# Shaping a minibinder against an HD domain-containing protein

Let's begin with an isoleucine. It sits on a helix of our target, an HD domain-containing protein, in a nonpolar patch bordered by charged side chains. A 64-residue minibinder lays its third helix across this patch, with its first helix alongside.

Here is the target: MPDLVAIFRAGFVRRWHMNPDLAHTCDRIDGHSARVARILIALHPNPSFVLIREALTHDDGESVVGDVKAPTKDADREFAIRLAEIEANAARDIWDDLIAPEYLAEYDRVWLKFADRLDAYMWAAHHAPHVLYGDGWPECRAWLIKSTAELMHDLPHQAEQVCDAIERMGWRG

And here is the starting binder: SDIIDELFDFQEELAEGDDEIEEYFEELYEELEEESGGDISFEEFIEFFFRFLKAYFKVKIRRQ

Predicted complex (target, then binder):
């Protein structure tokens, strides 16, 4: 059985707590996850329930384990693998067998990653737009532009919406 | 730099066999080279590609 109390509590965990530029913005896992799901509903050509469920739950293991910085994980591959296992176990403790990220098709996994990063970019653009000029954010923007081109070259209306959002949300290029 | 290479390859796919798109890309890239003095930064290239991509999708919508 899923742990309803753990589900409720996971949503209140703050994002960005190790990021001095964004920690004060008070982003939460439940708000982030909902925004990711909303992006997918708006842009994905045929979003499945499995995709939307994954969007809503994808960070719940991190709510228990915490956010370990990428350089720390890059420095020790064995540690990174063990951390991923602990995160997956934590998510199963919360959701039991109701989550199954391995069932996502690759197309949907790429869409989920796109929506997740687009949410992070739009959050930073909205709450702390000066952050976008440094500290890895130009690379994030470049990745989003590339991914838009790759995912949506046959979805021009969706691509135009993403481009419009990137432009209106504080890009000054 | 890997992103820049991938964007060039992707641009070639988008423009291949399409004279209107190829001409638009060439015009924008020439403007970029003039504005940068021939030493194009990462940020300048990304802004250029963003402008190209917006134009590309507007053309695709117009042709529907």
């Amino acid at each position: 059985m899923p742990d309803l109390v753990a589900i409720f509590r996971a949503g209140f965990v703050r994002r960005w707590h190790m990021n001095p530029d964004l920690a004060h913005t008070c982003d939460r896992i439940d708000g982030h996850s909902a925004r990711v799901a909303r992006i997918l509903i708006a842009l994905h050509p045929n979003p499945s329930f499995v995709l939307i469920r994954e969007a809503l739950t994808h960070d719940d293991g991190e709510s228990v384990v915490g956010d370990v910085k990428a350089p720390t994980k890059d420095a020790d591959r064995e540690f990174a693998i063990r951390l991923a296992e602990i995160e997956a176990n934590a998510a199963r403790d919360i959701w039991d067998d109701l989550i199954a990220p391995e069932y996502l098709a690759e197309y949907d996994r790429v869409w989920l990653k796109f929506a997740d990063r687009l949410d992070a970019y739009m959050w930073a653009a909205h709450h702390a737009p000066h952050v976008l000029y440094g500290d890895g954010w130009p690379e994030c923007r470049a990745w989003l532009i590339k991914s838009t081109a790759e995912l949506m070259h046959d979805l021009p209306h969706q691509a135009e919406q993403v481009c419009d959002a990137i432009e209106r949300m504080g890009w000054r290029g | 730099s890997d992103i820049i290479d991938e964007l060039f390859d992707f641009q070639e796919e988008l423009a291949e066999g399409d004279d209107e798109i190829e001409e638009y890309f060439e015009e924008l890239y020439e403007e970029l080279e003039e504005e940068s003095g021939g030493d194009i930064s990462f940020e300048e290239f990304i802004e250029f590609f963003f402008r190209f991509l917006k134009a590309y999708f507007k053309v695709k919508i117009r042709r529907q």

All the structures and binding outcomes we discuss are computational estimates, and none has been measured. Our isoleucine is Ile145. Every residue numbered above 100 belongs to the target, and the others I name belong to the binder. Each round starts from the best design so far.

## Round 1

We change Phe10 to Ser in the first helix, and Glu43 to Leu and Ile46 to Phe in the third. Phe10 rests on Ala149 and Glu150, Glu43 grazes Pro138, and Ile46 meets Ala142.

Predicted affinity decreases, and the binder cannot be placed reliably. Lost packing at position 10 or crowding at 46 could be responsible.

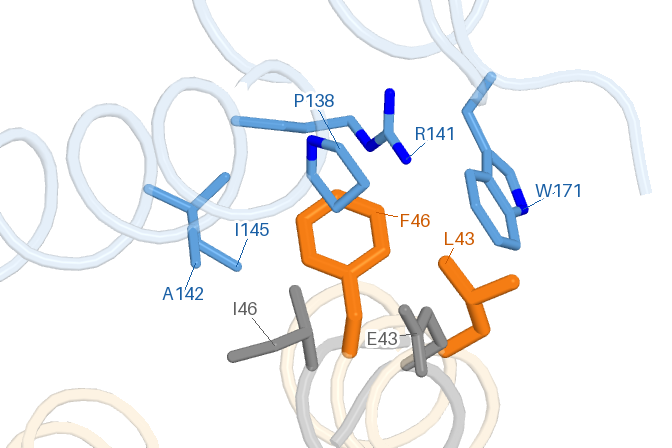
Ile46 to Phe and Glu43 to Leu, with old side chains gray, new ones orange, and target residues, including Pro138 and Ala142, blue. These views use one predicted model apiece and draw its polar contacts as dashes; some don't hold up in repeat predictions, and the text doesn't count them.

## Round 2

Next is Glu6 to Arg, in the first helix, where the glutamate forms a salt bridge with Lys146.

Predicted binding is essentially unchanged, so we keep the starting design. Arginine only brushes Lys146, which suggests that the bridge contributes little.

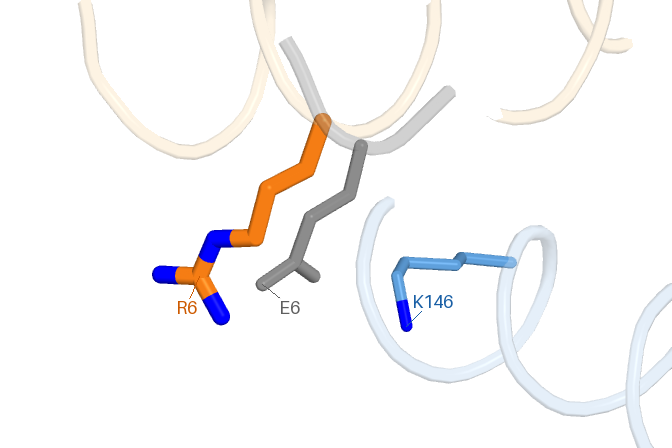
Glu6 to Arg beside the target's Lys146.

## Round 3

In the third helix, we change Glu43 to Asn and Phe50 to Leu. Glu43 hardly reaches Pro138, while Phe50 covers Ile145, Cys163, Ile166 and Glu167.

The pair is predicted to boost binding, and we keep both. Asn43 meets Pro138 and Trp171 and hydrogen-bonds to Arg141. Leu50 retains the ring's partners, and Lys54 gains a salt bridge to Asp164. The benefit may come from the new polar contacts, an easier fit for leucine, or both.

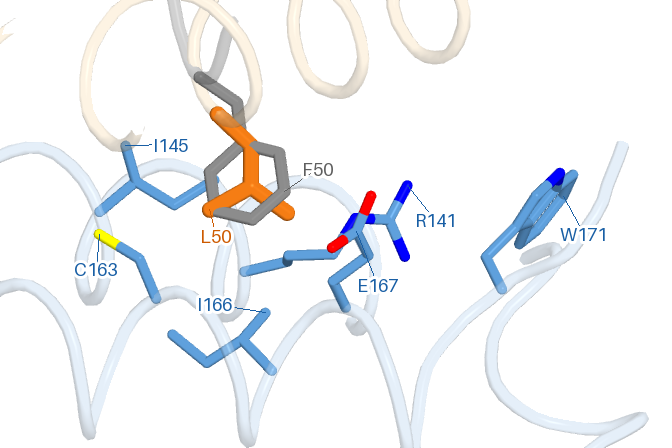
Phe50 to Leu among the target's Ile145, Cys163, Ile166 and Glu167.

## Round 4

Now take Leu50 to Tyr alone, at that same central spot over Ile145 and Cys163.

Predicted affinity decreases, so leucine stays. Tyrosine touches Arg141, Ile145 and Ile166 but gives up Cys163 and Glu167, and Ile46 loses Ala142. A large ring with a polar tip probably fits this patch less comfortably.

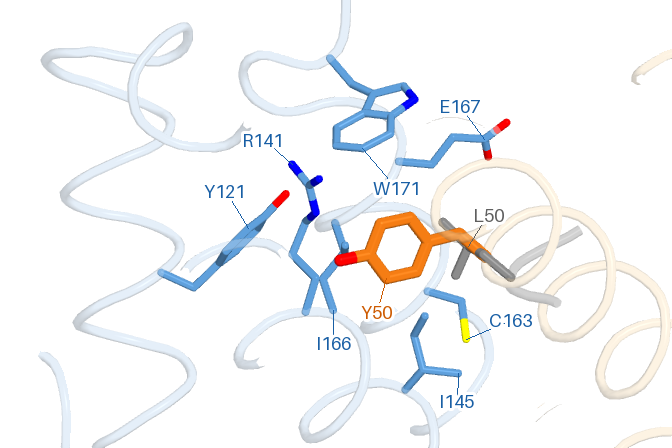
Leu50 to Tyr, with the target's Arg141, Ile145 and Ile166.

## Round 5

We change Phe42 to Leu, early in the third helix, where the ring lies against Pro138 and Glu139.

Here predicted affinity increases, and Leu42 is carried forward. It keeps both partners, while Ile3 reaches Glu139, Phe10 reaches Lys146, and Ile46 reaches Pro138. The smaller side chain may let its neighbours settle closer.

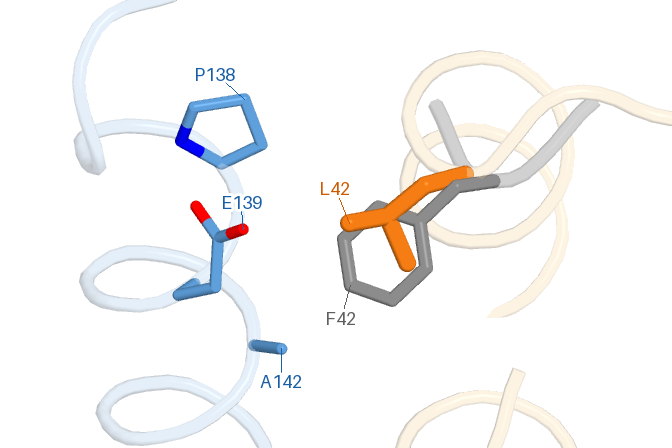
Phe42 to Leu near the target's Pro138, Glu139 and Ala142.

## Round 6

This round combines Leu7 to Met, in the first helix, with Glu47 to Val, in the third. Leu7 leans on Lys146, and Glu47 on Trp171.

Together they are predicted to diminish binding, and we keep neither. Methionine shifts to Ala142, and valine finds no lasting partner. New contacts from Tyr56 and Phe57 to His153 apparently fail to compensate.

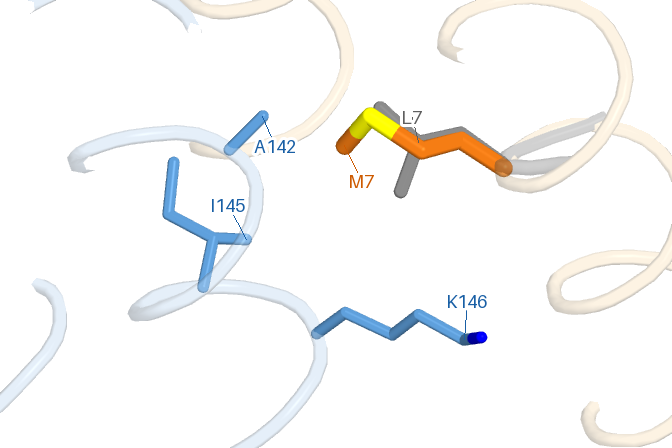
Leu7 to Met beside the target's Ala142, Ile145 and Lys146.

## Round 7

What about Asp18 to Asn? This loop residue has no stable contact with the target.

Predicted affinity decreases, so we retain aspartate. Asparagine makes no stable contact either. Elsewhere, Tyr56 gains His153 and Glu47 loses Trp171, but the contacts don't really explain this result.

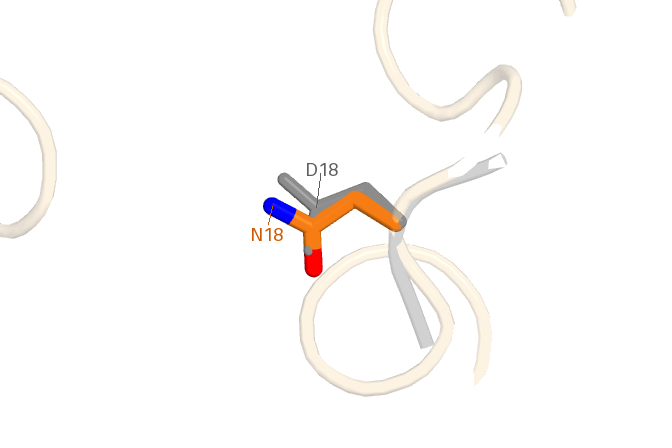
Asp18 to Asn, with no target residue near enough to show.

## Round 8

We change Ile3 to Arg, Asn43 to Asp and Lys54 to Glu. Ile3, in the first helix, touches Glu139. Asn43 meets Pro138 and hydrogen-bonds to the backbone of Tyr133. Lys54 lies on Cys163 and forms salt bridges with Asp164 and Glu167.

Predicted affinity decreases sharply, and all three are dropped. No dependable binding arrangement emerges. Repulsion between Glu54 and the target's two acids is plausible, though the other changes may contribute.

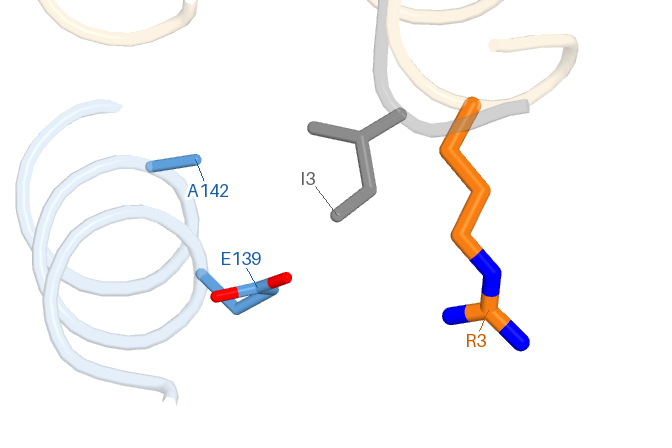
Ile3 to Arg, overlaid on the earlier design's pose near the target's Glu139 and Ala142.

## Round 9

The first helix receives Ile3 to Tyr and Leu7 to Tyr. The old residues touch Glu139 and Lys146, respectively.

This is predicted to diminish binding, so we set it aside. Both rings keep those partners, and Tyr7 adds Ala142, but distant Lys58 loses Glu160. Perhaps the extra bulk shifts how the binder sits.

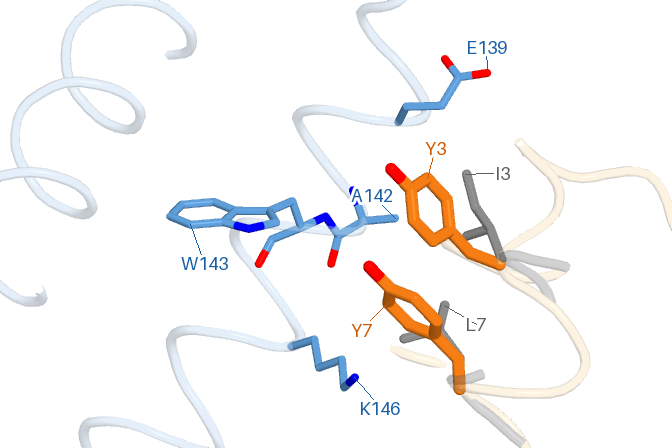
Leu7 to Tyr and Ile3 to Tyr, with the target's Glu139, Ala142 and Lys146.

## Round 10

Back in the third helix, we change Leu53 to Asp and Phe57 to Asp. Leu53 covers Ile145, Ala149 and Cys163, and Phe57 covers Ala149, Pro156 and Ala159.

We see a large decrease in predicted affinity and discard the pair. The binder has no reliable placement, probably because burying two charges against nonpolar surface strips away their water and offers nothing in return.

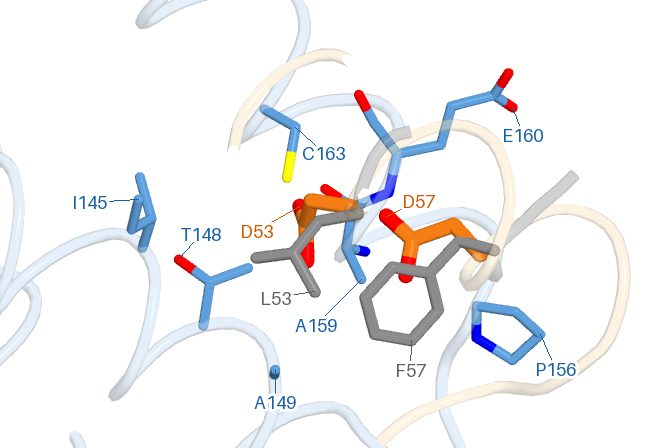
Leu53 to Asp and Phe57 to Asp, overlaid on the earlier pose near the target's Ile145, Ala149 and Pro156.

## Round 11

Now consider Phe57 to Ala by itself, replacing the ring that spans Ala149, Pro156 and Ala159.

Predicted affinity decreases, and phenylalanine stays. Alanine touches Pro156 and Glu160 but loses both target alanines. Since no charge is introduced, the ring's coverage itself seems to matter.

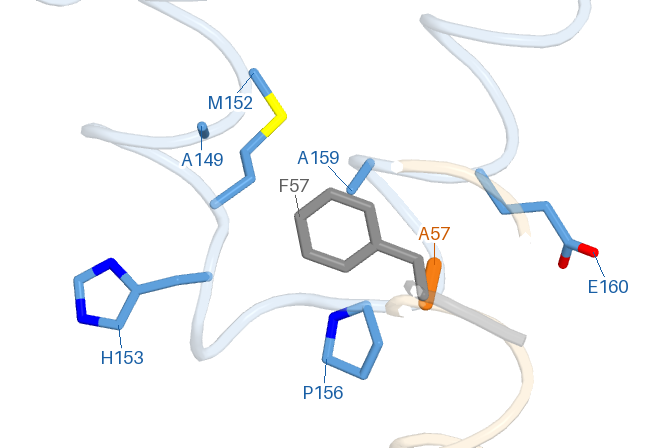
Phe57 to Ala among the target's Ala149, Pro156, Ala159 and Glu160.

## Round 12

We pair Gln11 to Ser with Glu47 to Asp. Gln11, in the first helix, has no regular target partner, and Glu47 rests against Trp171.

Predicted affinity increases, and both join the best design so far. Ser11 stays out of contact, while Asp47 forms salt bridges with Arg141 and Arg172. The shorter acid may suit those arginines, although we cannot separate its effect from the serine's.

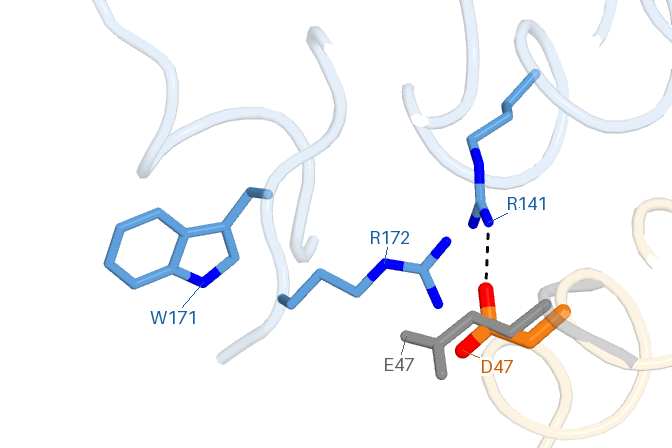
Glu47 to Asp beside the target's Arg141, Trp171 and Arg172.

## Round 13

Next come Ile3 to Ala and Leu50 to Lys. Ile3 contacts Glu139, and Leu50 now sits on Ile145, Cys163 and Glu167.

The combination is predicted to diminish binding greatly, and we drop it. No convincing complex forms in the prediction. Burying lysine's charge beside Ile145 is a likely cost, even with Glu167 nearby, and trimming position 3 may add to it.

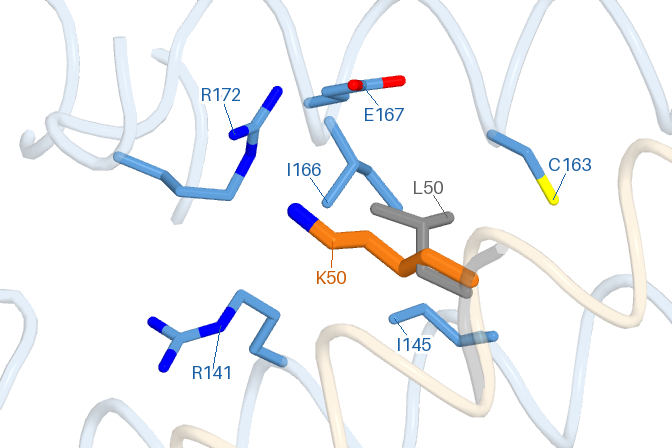
Leu50 to Lys, overlaid near the target's Ile145, Cys163 and Glu167.

## Round 14

We change Leu14 to Ala, Asn43 to Met and Leu50 to Met. Leu14, in the first helix, skims His153. Asn43 touches Pro138 and bonds to Tyr133's backbone, and Leu50 occupies the Ile145 patch.

Predicted affinity decreases steeply, so none survives. Ala14 has no lasting contact. Met43 touches Tyr133 and Pro138 without the hydrogen bond, and Met50 trades Cys163 for Ile166. Phe10 also loses Lys146 and Glu150, so several losses may be adding up.

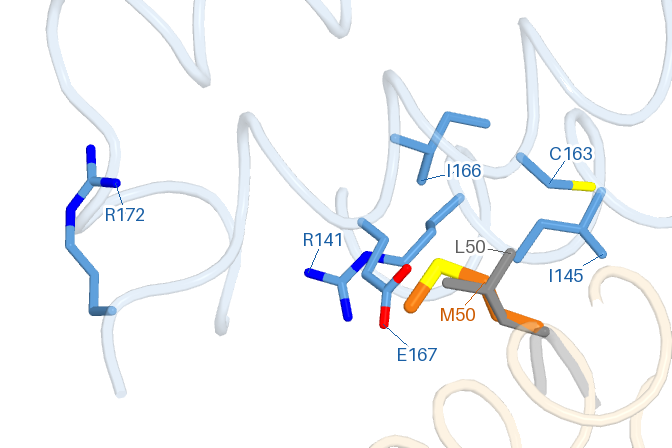
Leu50 to Met among the target's Ile145, Cys163, Ile166 and Glu167.

## Round 15

The third helix receives Ile46 to Tyr and Lys58 to Tyr. Ile46 sits against Pro138, Arg141 and Ala142, and Lys58 against Glu160.

A large decrease in predicted affinity rules out this pair. Tyr46 hydrogen-bonds to Arg141 and touches Ala142 and Ile145, but Asn43 loses Tyr133 and Pro138, and Tyr58 finds no steady partner. The ring at 46 may be displacing its neighbour.

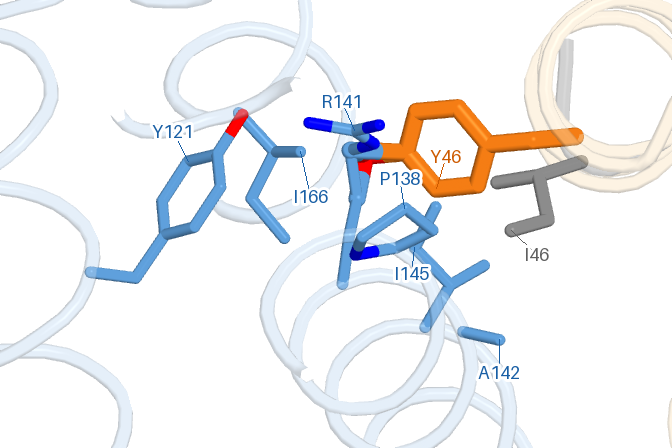
Ile46 to Tyr near the target's Pro138, Arg141, Ala142 and Ile145.

## Round 16

We change Ile3 to Leu, Ile46 to Val and Lys58 to Arg. As before, Ile3 meets Glu139, Ile46 meets Pro138, Arg141 and Ala142, and Lys58 meets Glu160.

These are predicted to boost binding, and we keep all three. Leu3 holds on to Glu139, Val46 retains Arg141 and Ala142, and Arg58 adds a salt bridge to Glu160. Both that bridge and the reduced bulk at 46 could help, but neither is tested alone.

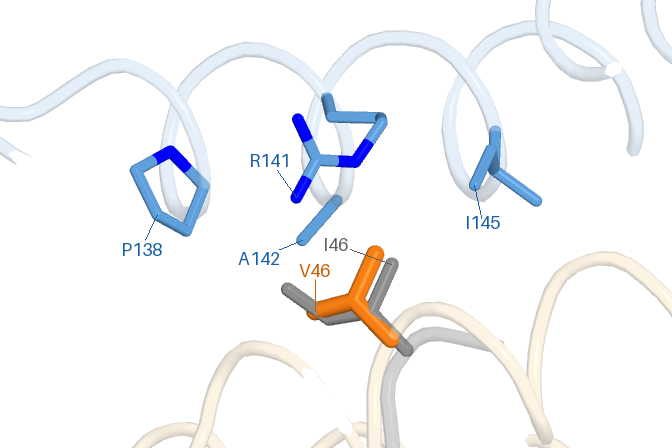
Ile46 to Val beside the target's Pro138, Arg141 and Ala142.

## Round 17

We combine Leu3 to Arg with Asp47 to Ser. Leu3 lies against Glu139, while Asp47, in the current model, only grazes Trp171.

Predicted affinity decreases, and neither is kept. Arg3 merely brushes Glu139, Ala142 and Trp143, and Ser47 has no stable contact. Looser packing, or the loss of an acid near the target's arginines, may explain it.

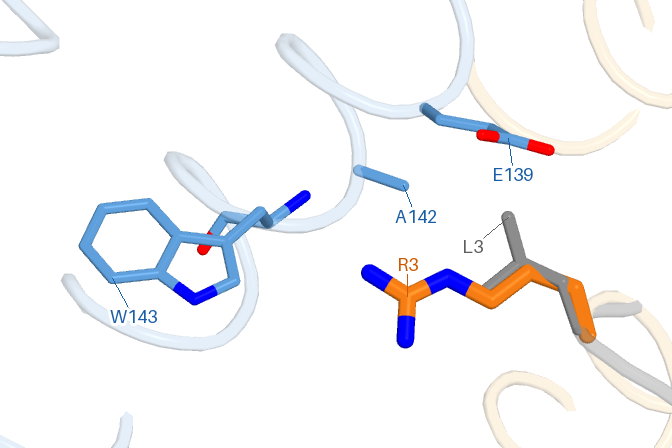
Leu3 to Arg near the target's Glu139, Ala142 and Trp143.

## What this target wants from a binder

The best design overall comes from round 16, with a confidently modelled interface and a large increase in predicted affinity over the start. It carries Ile3 to Leu, Gln11 to Ser, Phe42 to Leu, Glu43 to Asn, Ile46 to Val, Glu47 to Asp, Phe50 to Leu and Lys58 to Arg.

Here is its sequence: SDLIDELFDFSEELAEGDDEIEEYFEELYEELEEESGGDISLNEFVDFFLRFLKAYFRVKIRRQ

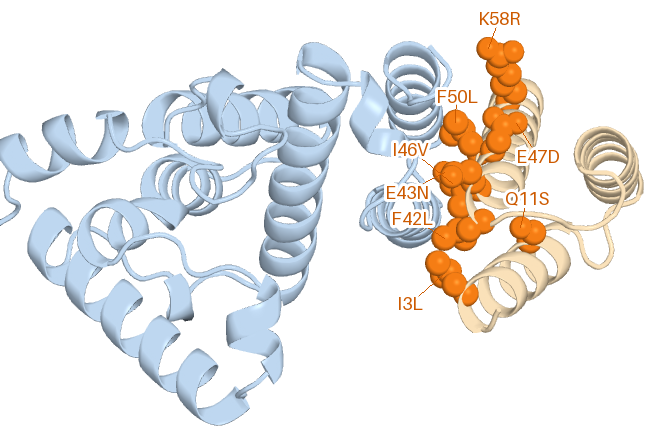
The final complex, with the target pale blue, the binder pale orange, and side chains that differ from the start as orange spheres.

The predictions favor a nonpolar stripe along the binder's third helix: Phe49, Leu50 and Leu53 over Ile145, and the Phe57 ring across Ala149, Pro156 and Ala159. Near Pro138 and Ala142, they favor modest side chains, with leucine at 42 and valine or isoleucine at 46. Leu3, Leu7 and Phe10 add support from the first helix.

Around that stripe, the favored designs match the target's polar groups. Asn43 hydrogen-bonds to Tyr133's backbone and to Arg141, Lys54 pairs with Asp164 and Glu167, and Arg58 pairs with Glu160. They also keep an acid at 47, although its salt bridges do not persist in the final model.

The predictions argue against tyrosine at 50, alanine at 57 and, for unclear reasons, asparagine at 18. With less certainty, because the changes come in groups, they also discourage aromatic rings at 3, 7 and 46, an acid at 54, and buried charges at 50, 53 or 57.